Binder design against ribosomal protein uL18

The target is bacterial large ribosomal subunit protein uL18: MALNKQQRDNKRKSRNRYSLKKHNSSKPRLSVYRSNQHIYAQIIDDINGKTLCAASTMDKEFKKKQSFGGNITAAQEIGSIIAKIASDSGVIDVVFDRGAYLYHGRVKALAEAARGNGLKF

The starting minibinder is: HEEEEEEKEYRRIKVYLKNFLDILELILKDFLEKIRKKGGSGEASRKELKDFRQDFIEIFENFLNFMLYELYQ

All structures and binding effects here, however plausible, are computed predictions rather than measurements.

Trial 1. Q: The binder's I27, in helix 1, rests against target Y40 and M58. Is the I27V variant predicted to bind more tightly than the starting design, our first baseline? A: No, predicted binding is essentially unchanged. Valine reaches both residues, so the missing carbon seems dispensable. The baseline stays.

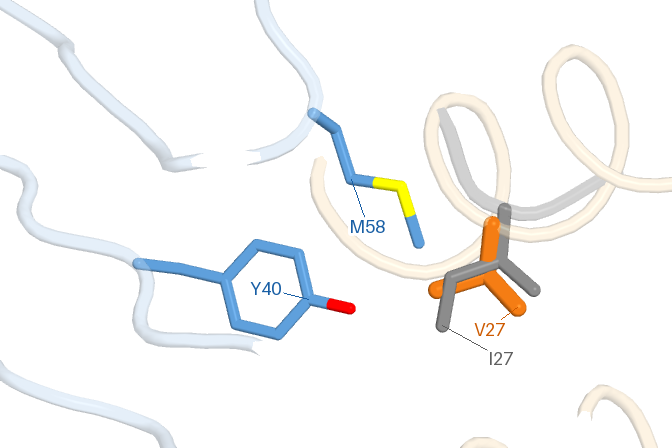
I27V beside target Y40 and M58, with the old side chain gray, the new one orange and the target's residues blue. Each close-up shows one of several predicted models, with close polar atoms joined by dashes; the discussion ignores those that don't recur across predictions.

Trial 2. Q: In the binder, F20 grazes target Y33, D30 meets target M58 and pairs with K63, E58 hydrogen-bonds to target N36, and E70 has no lasting contact. After F20L, D30S, E58Q and E70F, how well is it expected to bind? A: Probably far less well than before. No reliable pose emerges, and the blame cannot be assigned to any one change.

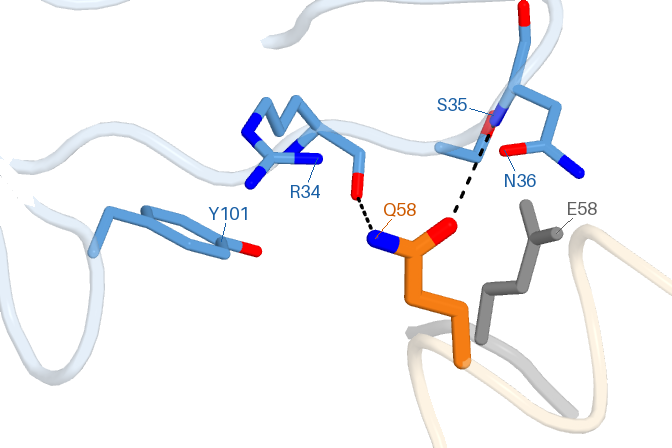
E58Q near target R34, S35, N36 and Y101.

Trial 3. Q: The binder's F20, in helix 1, only brushes target Y33. If F20Q alone were made, would predicted binding suffer? A: Yes, it would suffer badly, with no dependable pose. So faint a contact does not explain this. Phenylalanine may instead hold the binder's helices together, a job poorly suited to polar glutamine.

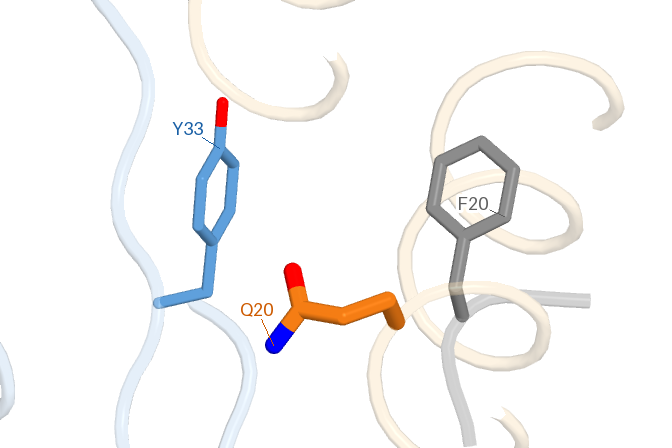
F20Q near target Y33.

Trial 4. Q: The binder's D51, in helix 2, just reaches target Q37. Is the D51E variant predicted to bind less well than the baseline? A: No, about as well. The longer acid finds no steady partner, but there was probably little to lose.

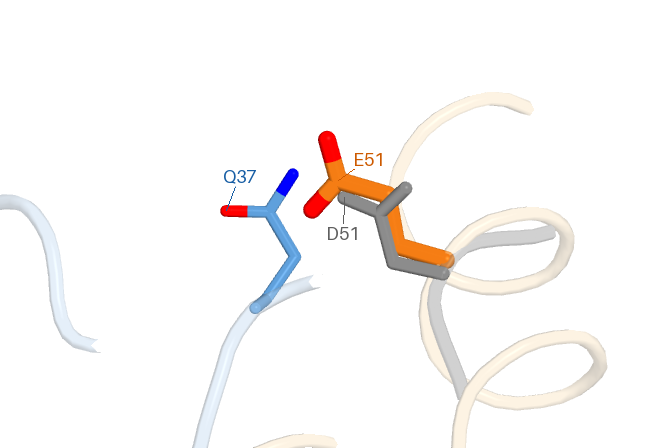
D51E near target Q37.

Trial 5. Q: The binder's F63, in helix 2, lies against target Y33. What does F63V do to the predicted strength of the complex? A: It weakens it greatly, and the binder cannot be placed reliably. Valine is probably too small to replace the ring against Y33, and its branching also suits helices poorly.

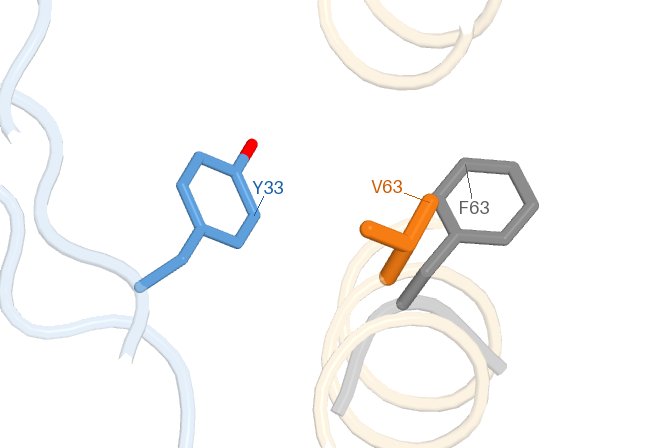
F63V beside target Y33.

Trial 6. Q: The binder's E58, in helix 2, touches target S35 and N36, hydrogen-bonding to N36's side chain and backbone. What happens to predicted binding if we go with E58L? A: It gets weaker. Leucine touches both residues but cannot hydrogen-bond, which suggests that this spot needs a polar tip.

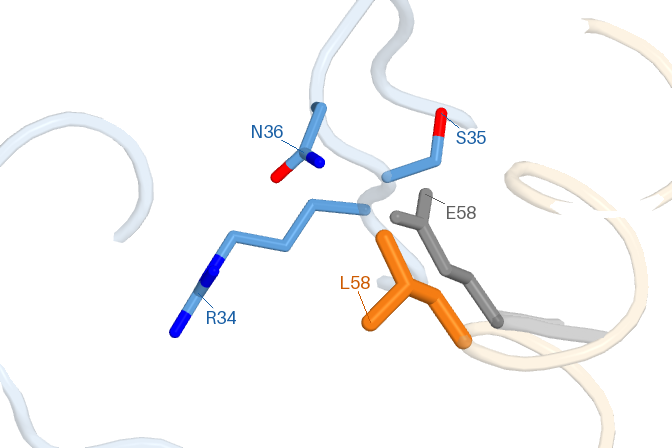
E58L beside target R34, S35 and N36.

Trial 7. Q: The binder's N62, in helix 2, sits against target Y33 and Y101. Is the N62F variant predicted to bind more tightly than the baseline? A: No, predicted binding is weaker. The ring keeps those contacts and adds target G99 and A100, but it may cover polar backbone groups in this loop without offering them a partner.

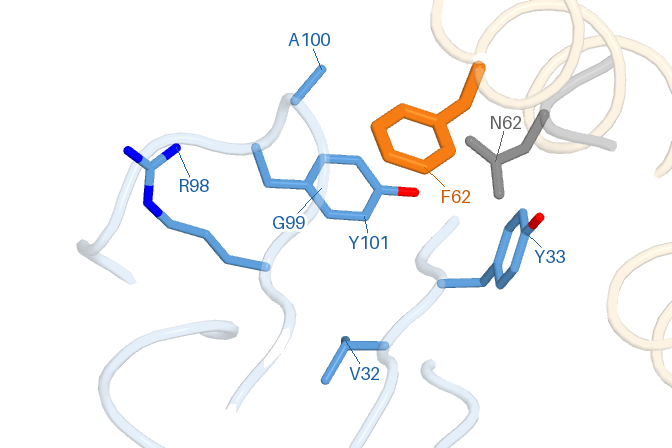
N62F among target Y33, G99, A100 and Y101.

Trial 8. Q: The binder's E58 hydrogen-bonds to target N36 and touches S35. After E58Q alone, how well is the binder expected to bind? A: Probably better than before. Glutamine makes the same contacts, so they do not explain the gain. Perhaps a neutral amide costs less to pull out of water than an acid. This variant becomes the baseline.

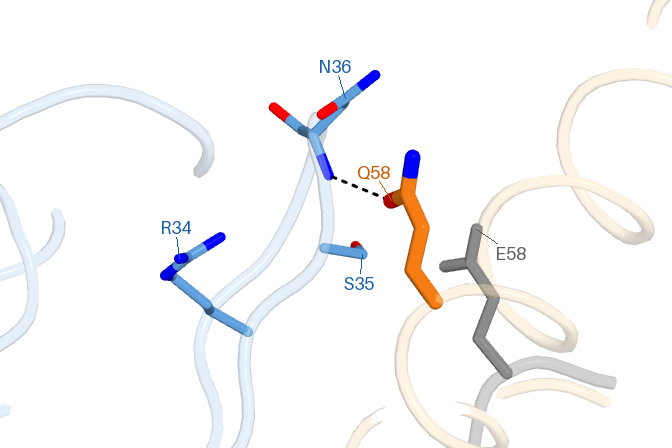
E58Q beside target R34, S35 and N36.

Trial 9. Q: In this baseline, the binder's D51 leans on target Q37. If D51N were made, would predicted binding suffer? A: No, it would hold steady. Asparagine hydrogen-bonds to Q37 while binder F66 loses touch with target G99, and the two may offset each other. The baseline keeps D51.

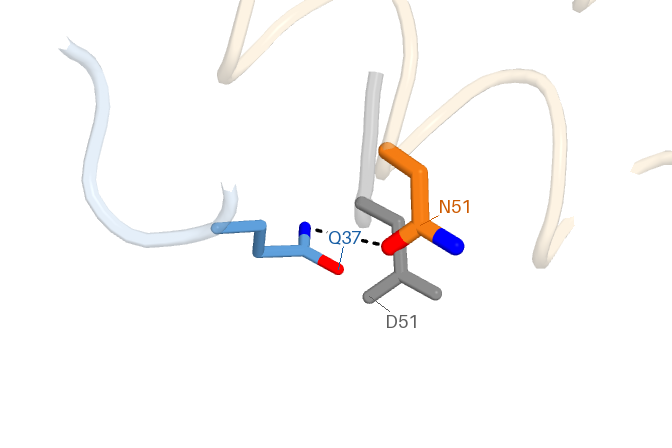
D51N beside target Q37.

Trial 10. Q: The binder's D51 still rests on target Q37. With Q58 now present, is the D51E variant predicted to bind less well than the baseline? A: No, about as well. Glutamate only skims Q37, again suggesting that this contact contributes little.

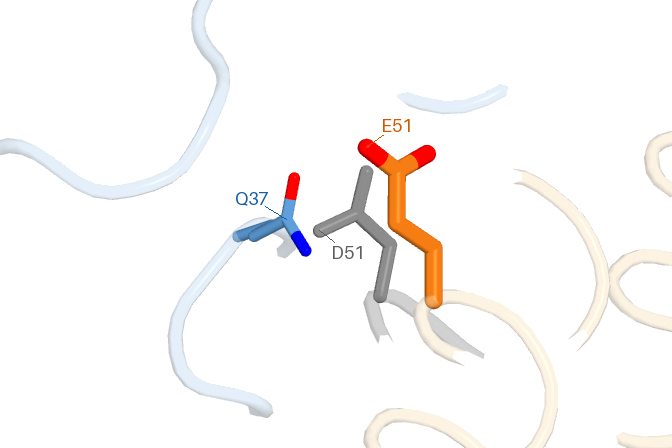
D51E near target Q37.

Trial 11. Q: The binder's N62 touches target Y33 and Y101, and now hydrogen-bonds to Y101 and the A100 backbone. What does N62Q do to the predicted strength of the complex? A: It strengthens it. Glutamine stays against both tyrosines and hydrogen-bonds to the backbone of target V32, R98 and A100. Its extra length probably lets the amide satisfy groups that asparagine cannot reach and phenylalanine cannot bond with. Binder L26 also settles onto target Y40 and M58. N62Q joins the baseline.

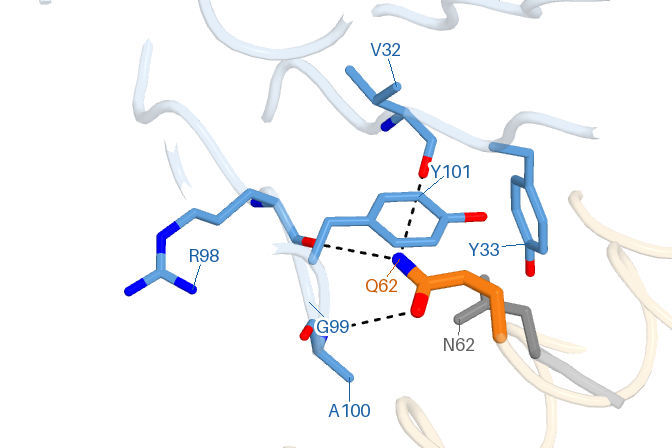
N62Q among target V32, Y33, R98, A100 and Y101.

Trial 12. Q: In binder helix 1, E6 has no steady partner, N19 touches target I44 and makes a backbone hydrogen bond with Q42, L26 lies on target Y40 and M58, and D30 meets M58 and pairs with K63. What happens to predicted binding with E6D, N19Q, L26M and D30L? A: It gets much weaker. Q19 hydrogen-bonds to target R29, S31 and Q42, but M26 loses M58 and L30 cannot pair with K63. The lost salt bridge is a plausible cause, though no change is isolated.

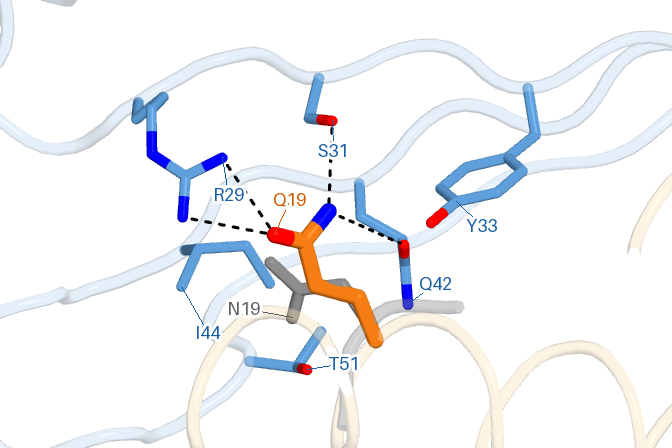
N19Q among target R29, S31, Q42 and I44.

Trial 13. Q: The binder's K8, early in helix 1, makes no lasting target contact. Is the K8L variant predicted to bind more tightly than the baseline? A: No, predicted binding is essentially unchanged. Leucine finds no partner either, probably because the position lies outside the interface in this pose. K8 stays.

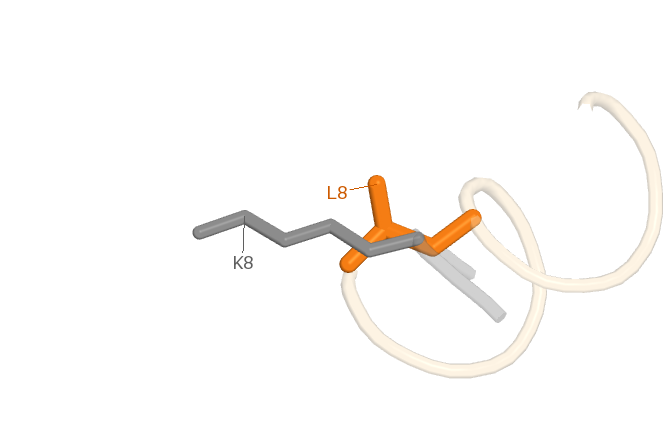
K8L, with no target residue close enough to draw.

Trial 14. Q: The binder's E70, near the end of helix 2, has no steady target partner. After E70R, how well is the binder expected to bind? A: Probably about as well as before. Arginine touches target L20 and forms a salt bridge with D97, but water may compete away the benefit at this edge. The baseline keeps E70.

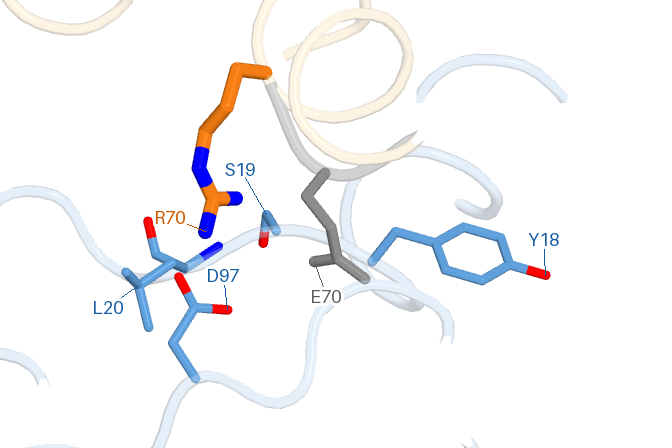
E70R near target L20 and D97, with the old binder laid onto the new pose.

Trial 15. Q: The binder's E2, E6 and E9 make no lasting target contacts, while its Q58 touches target S35 and hydrogen-bonds to N36. If E2S, E6K, E9I and Q58E were made, would predicted binding suffer? A: No, it would hold steady. The helix 1 positions remain unengaged, and E58 keeps the bonds to N36. Glutamine's earlier advantage may depend on context or be masked by the other changes. None is kept.

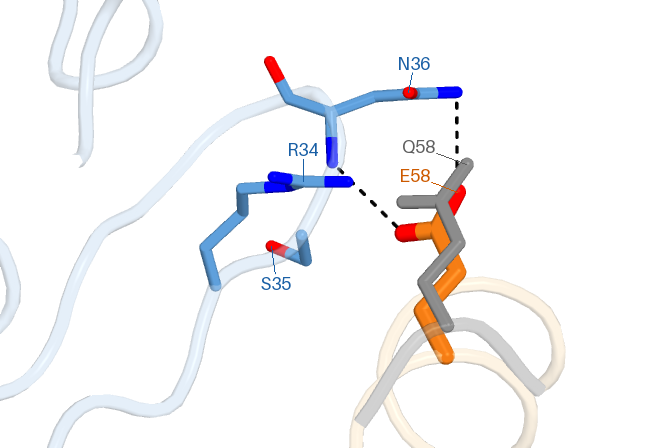
Q58E beside target R34, S35 and N36.

Trial 16. Q: The binder's I23, in helix 1, lies on target Y33, Y40 and Q42, its F66, in helix 2, meets target Y33, D97 and G99, and its E5 and E70 are unengaged. Is a variant with E5S, I23S, F66Y and E70S predicted to bind less well than the baseline? A: Yes, far less well, with no trustworthy pose. Stripping I23's hydrophobic bulk from the tyrosines is a likely cause, but the other changes cannot be cleared.

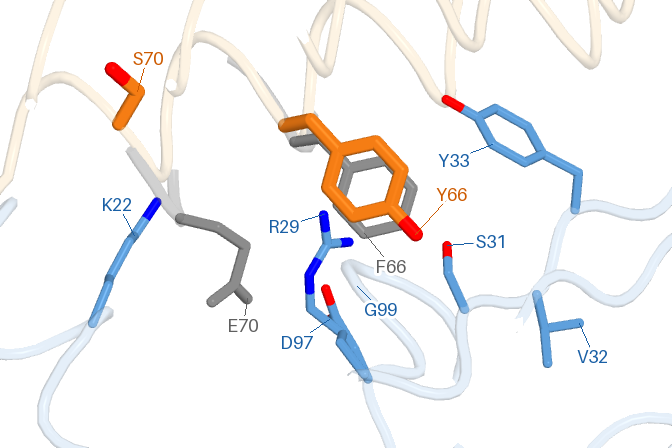
F66Y and E70S near target Y33, D97 and G99, with the variant laid onto the earlier design's pose.

Trial 17. Q: In binder helix 1, K8 is unengaged, N19 contacts target Q42 and I44, D22 brushes target Q42 and T51, and I27 rests on target Y40. What do K8L, N19T, D22T and I27L do to the predicted strength of the complex? A: They strengthen it. The pose shifts: T19 lies against target Y33, Y40 and Q42 and hydrogen-bonds to Q42, L27 meets M58, and L8 and T22 only graze the target. Binder R11 now bonds to the target's I47 backbone, and binder R12 reaches target D46, though it also nears the like-charged R29. Threonine's methyl and hydroxyl may suit this mixed surface, but the credit belongs to the set, which enters the baseline.

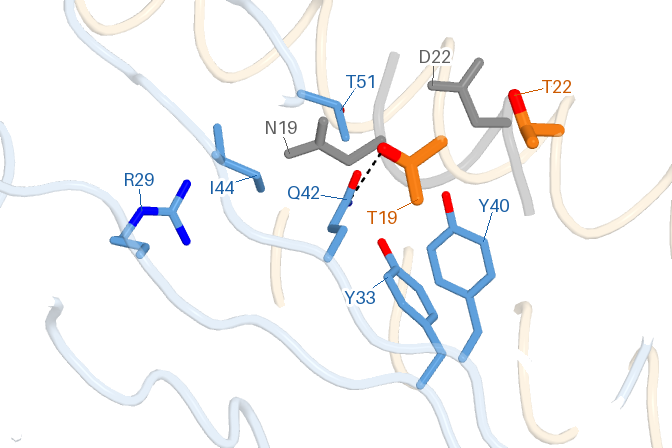
N19T and D22T near target Y33, Y40, Q42 and I44.

Trial 18. Q: The binder's Y16, in helix 1, hydrogen-bonds to target R29, its L26 covers target Y40 and M58, its Q58 bonds to target N36, and its E48 is unengaged. What happens to predicted binding with Y16D, L26M, E48D and Q58E? A: It gets weaker. D16 forms a salt bridge with R29 and M26 keeps its neighbours, but E58 hydrogen-bonds only to N36's backbone, and binder D30 loses its bond to target H38. These losses may outweigh the new charge pair.

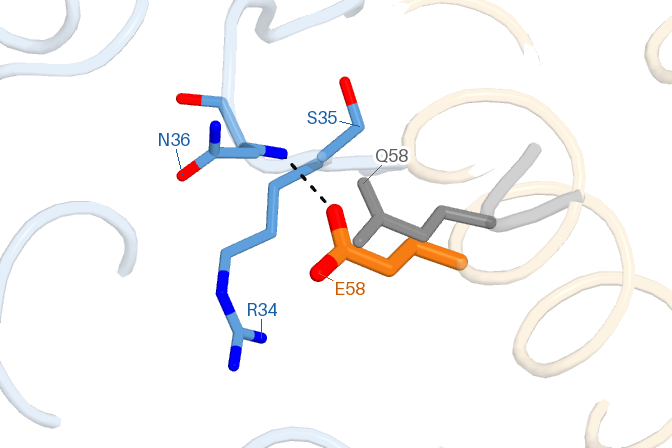
Q58E beside target R34, S35 and N36.

Trial 19. Q: The binder's Y16 bonds to target R29, its D30 to target H38 and K63, its D51 touches target Q37, and its F66 lies on target Y33 and G99. Is a variant with Y16D, D30Y, D51N and F66N predicted to bind more tightly than the baseline? A: No, predicted binding is much weaker. The pose shifts, with D16 pairing with target R29, Y30 touching M58, N51 grazing Q37, and N66 hydrogen-bonding to Y33 and the A100 backbone. These contacts probably fail to replace F66's ring and the salt bridges from binder D30 to target K63 and binder R12 to target D46, though no change is isolated.

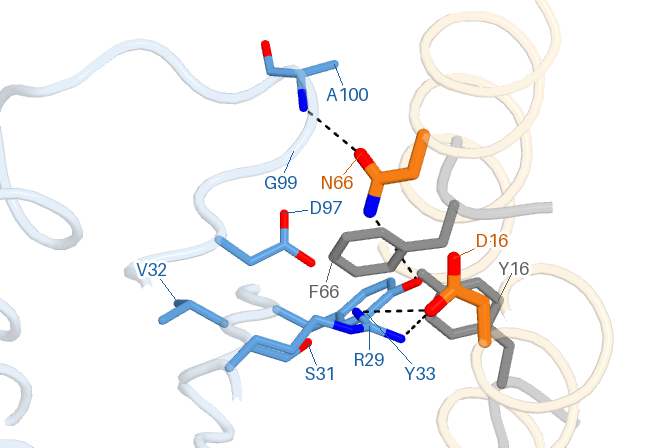
F66N and Y16D near target R29, Y33, G99 and A100.

The best design comes from trial 17, carries K8L, N19T, D22T, I27L, E58Q and N62Q, and is predicted to bind far better than the start: HEEEEEELEYRRIKVYLKTFLTILELLLKDFLEKIRKKGGSGEASRKELKDFRQDFIQIFEQFLNFMLYELYQ

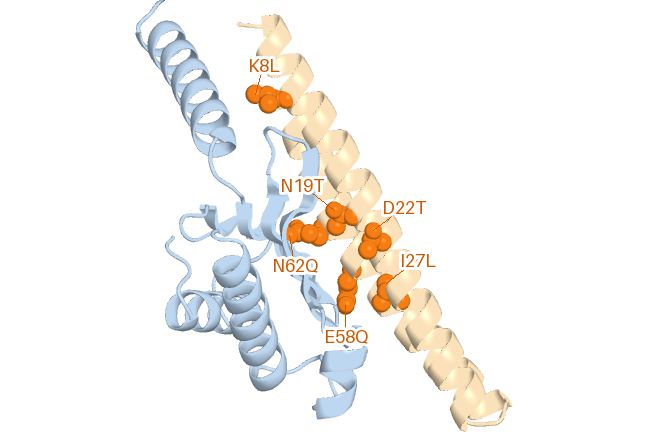
The whole final complex, with the target pale blue, the binder pale orange and side chains that differ from the start as orange spheres.

The predictions favor a hydrophobic centre over target Y33, Y40 and M58, supplied by binder I23, L26, L27, I59 and F66. They also favor keeping the rings of binder F20 and F63, which may partly support the fold. Beside this centre they favor neutral polar side chains: glutamine at binder 62 for the backbone of target V32, R98 and A100, glutamine at 58 for target N36, and, as part of a combined change, threonine at 19 for target Q42. At the rim, the best model pairs binder D30 with target K63 and binder R12 with target D46, while Y16 bonds to target R29 and D55 to target S35 and Q37.

The predictions argue against a polar residue at binder 20, a small one at 63, and hydrophobic replacements at 58 or 62. Every set that replaces D30, I23, F66 or Y16 also fares worse, though none isolates these positions. Binder 51 tolerates similar polar residues, and a new salt bridge from 70 brings no predicted gain.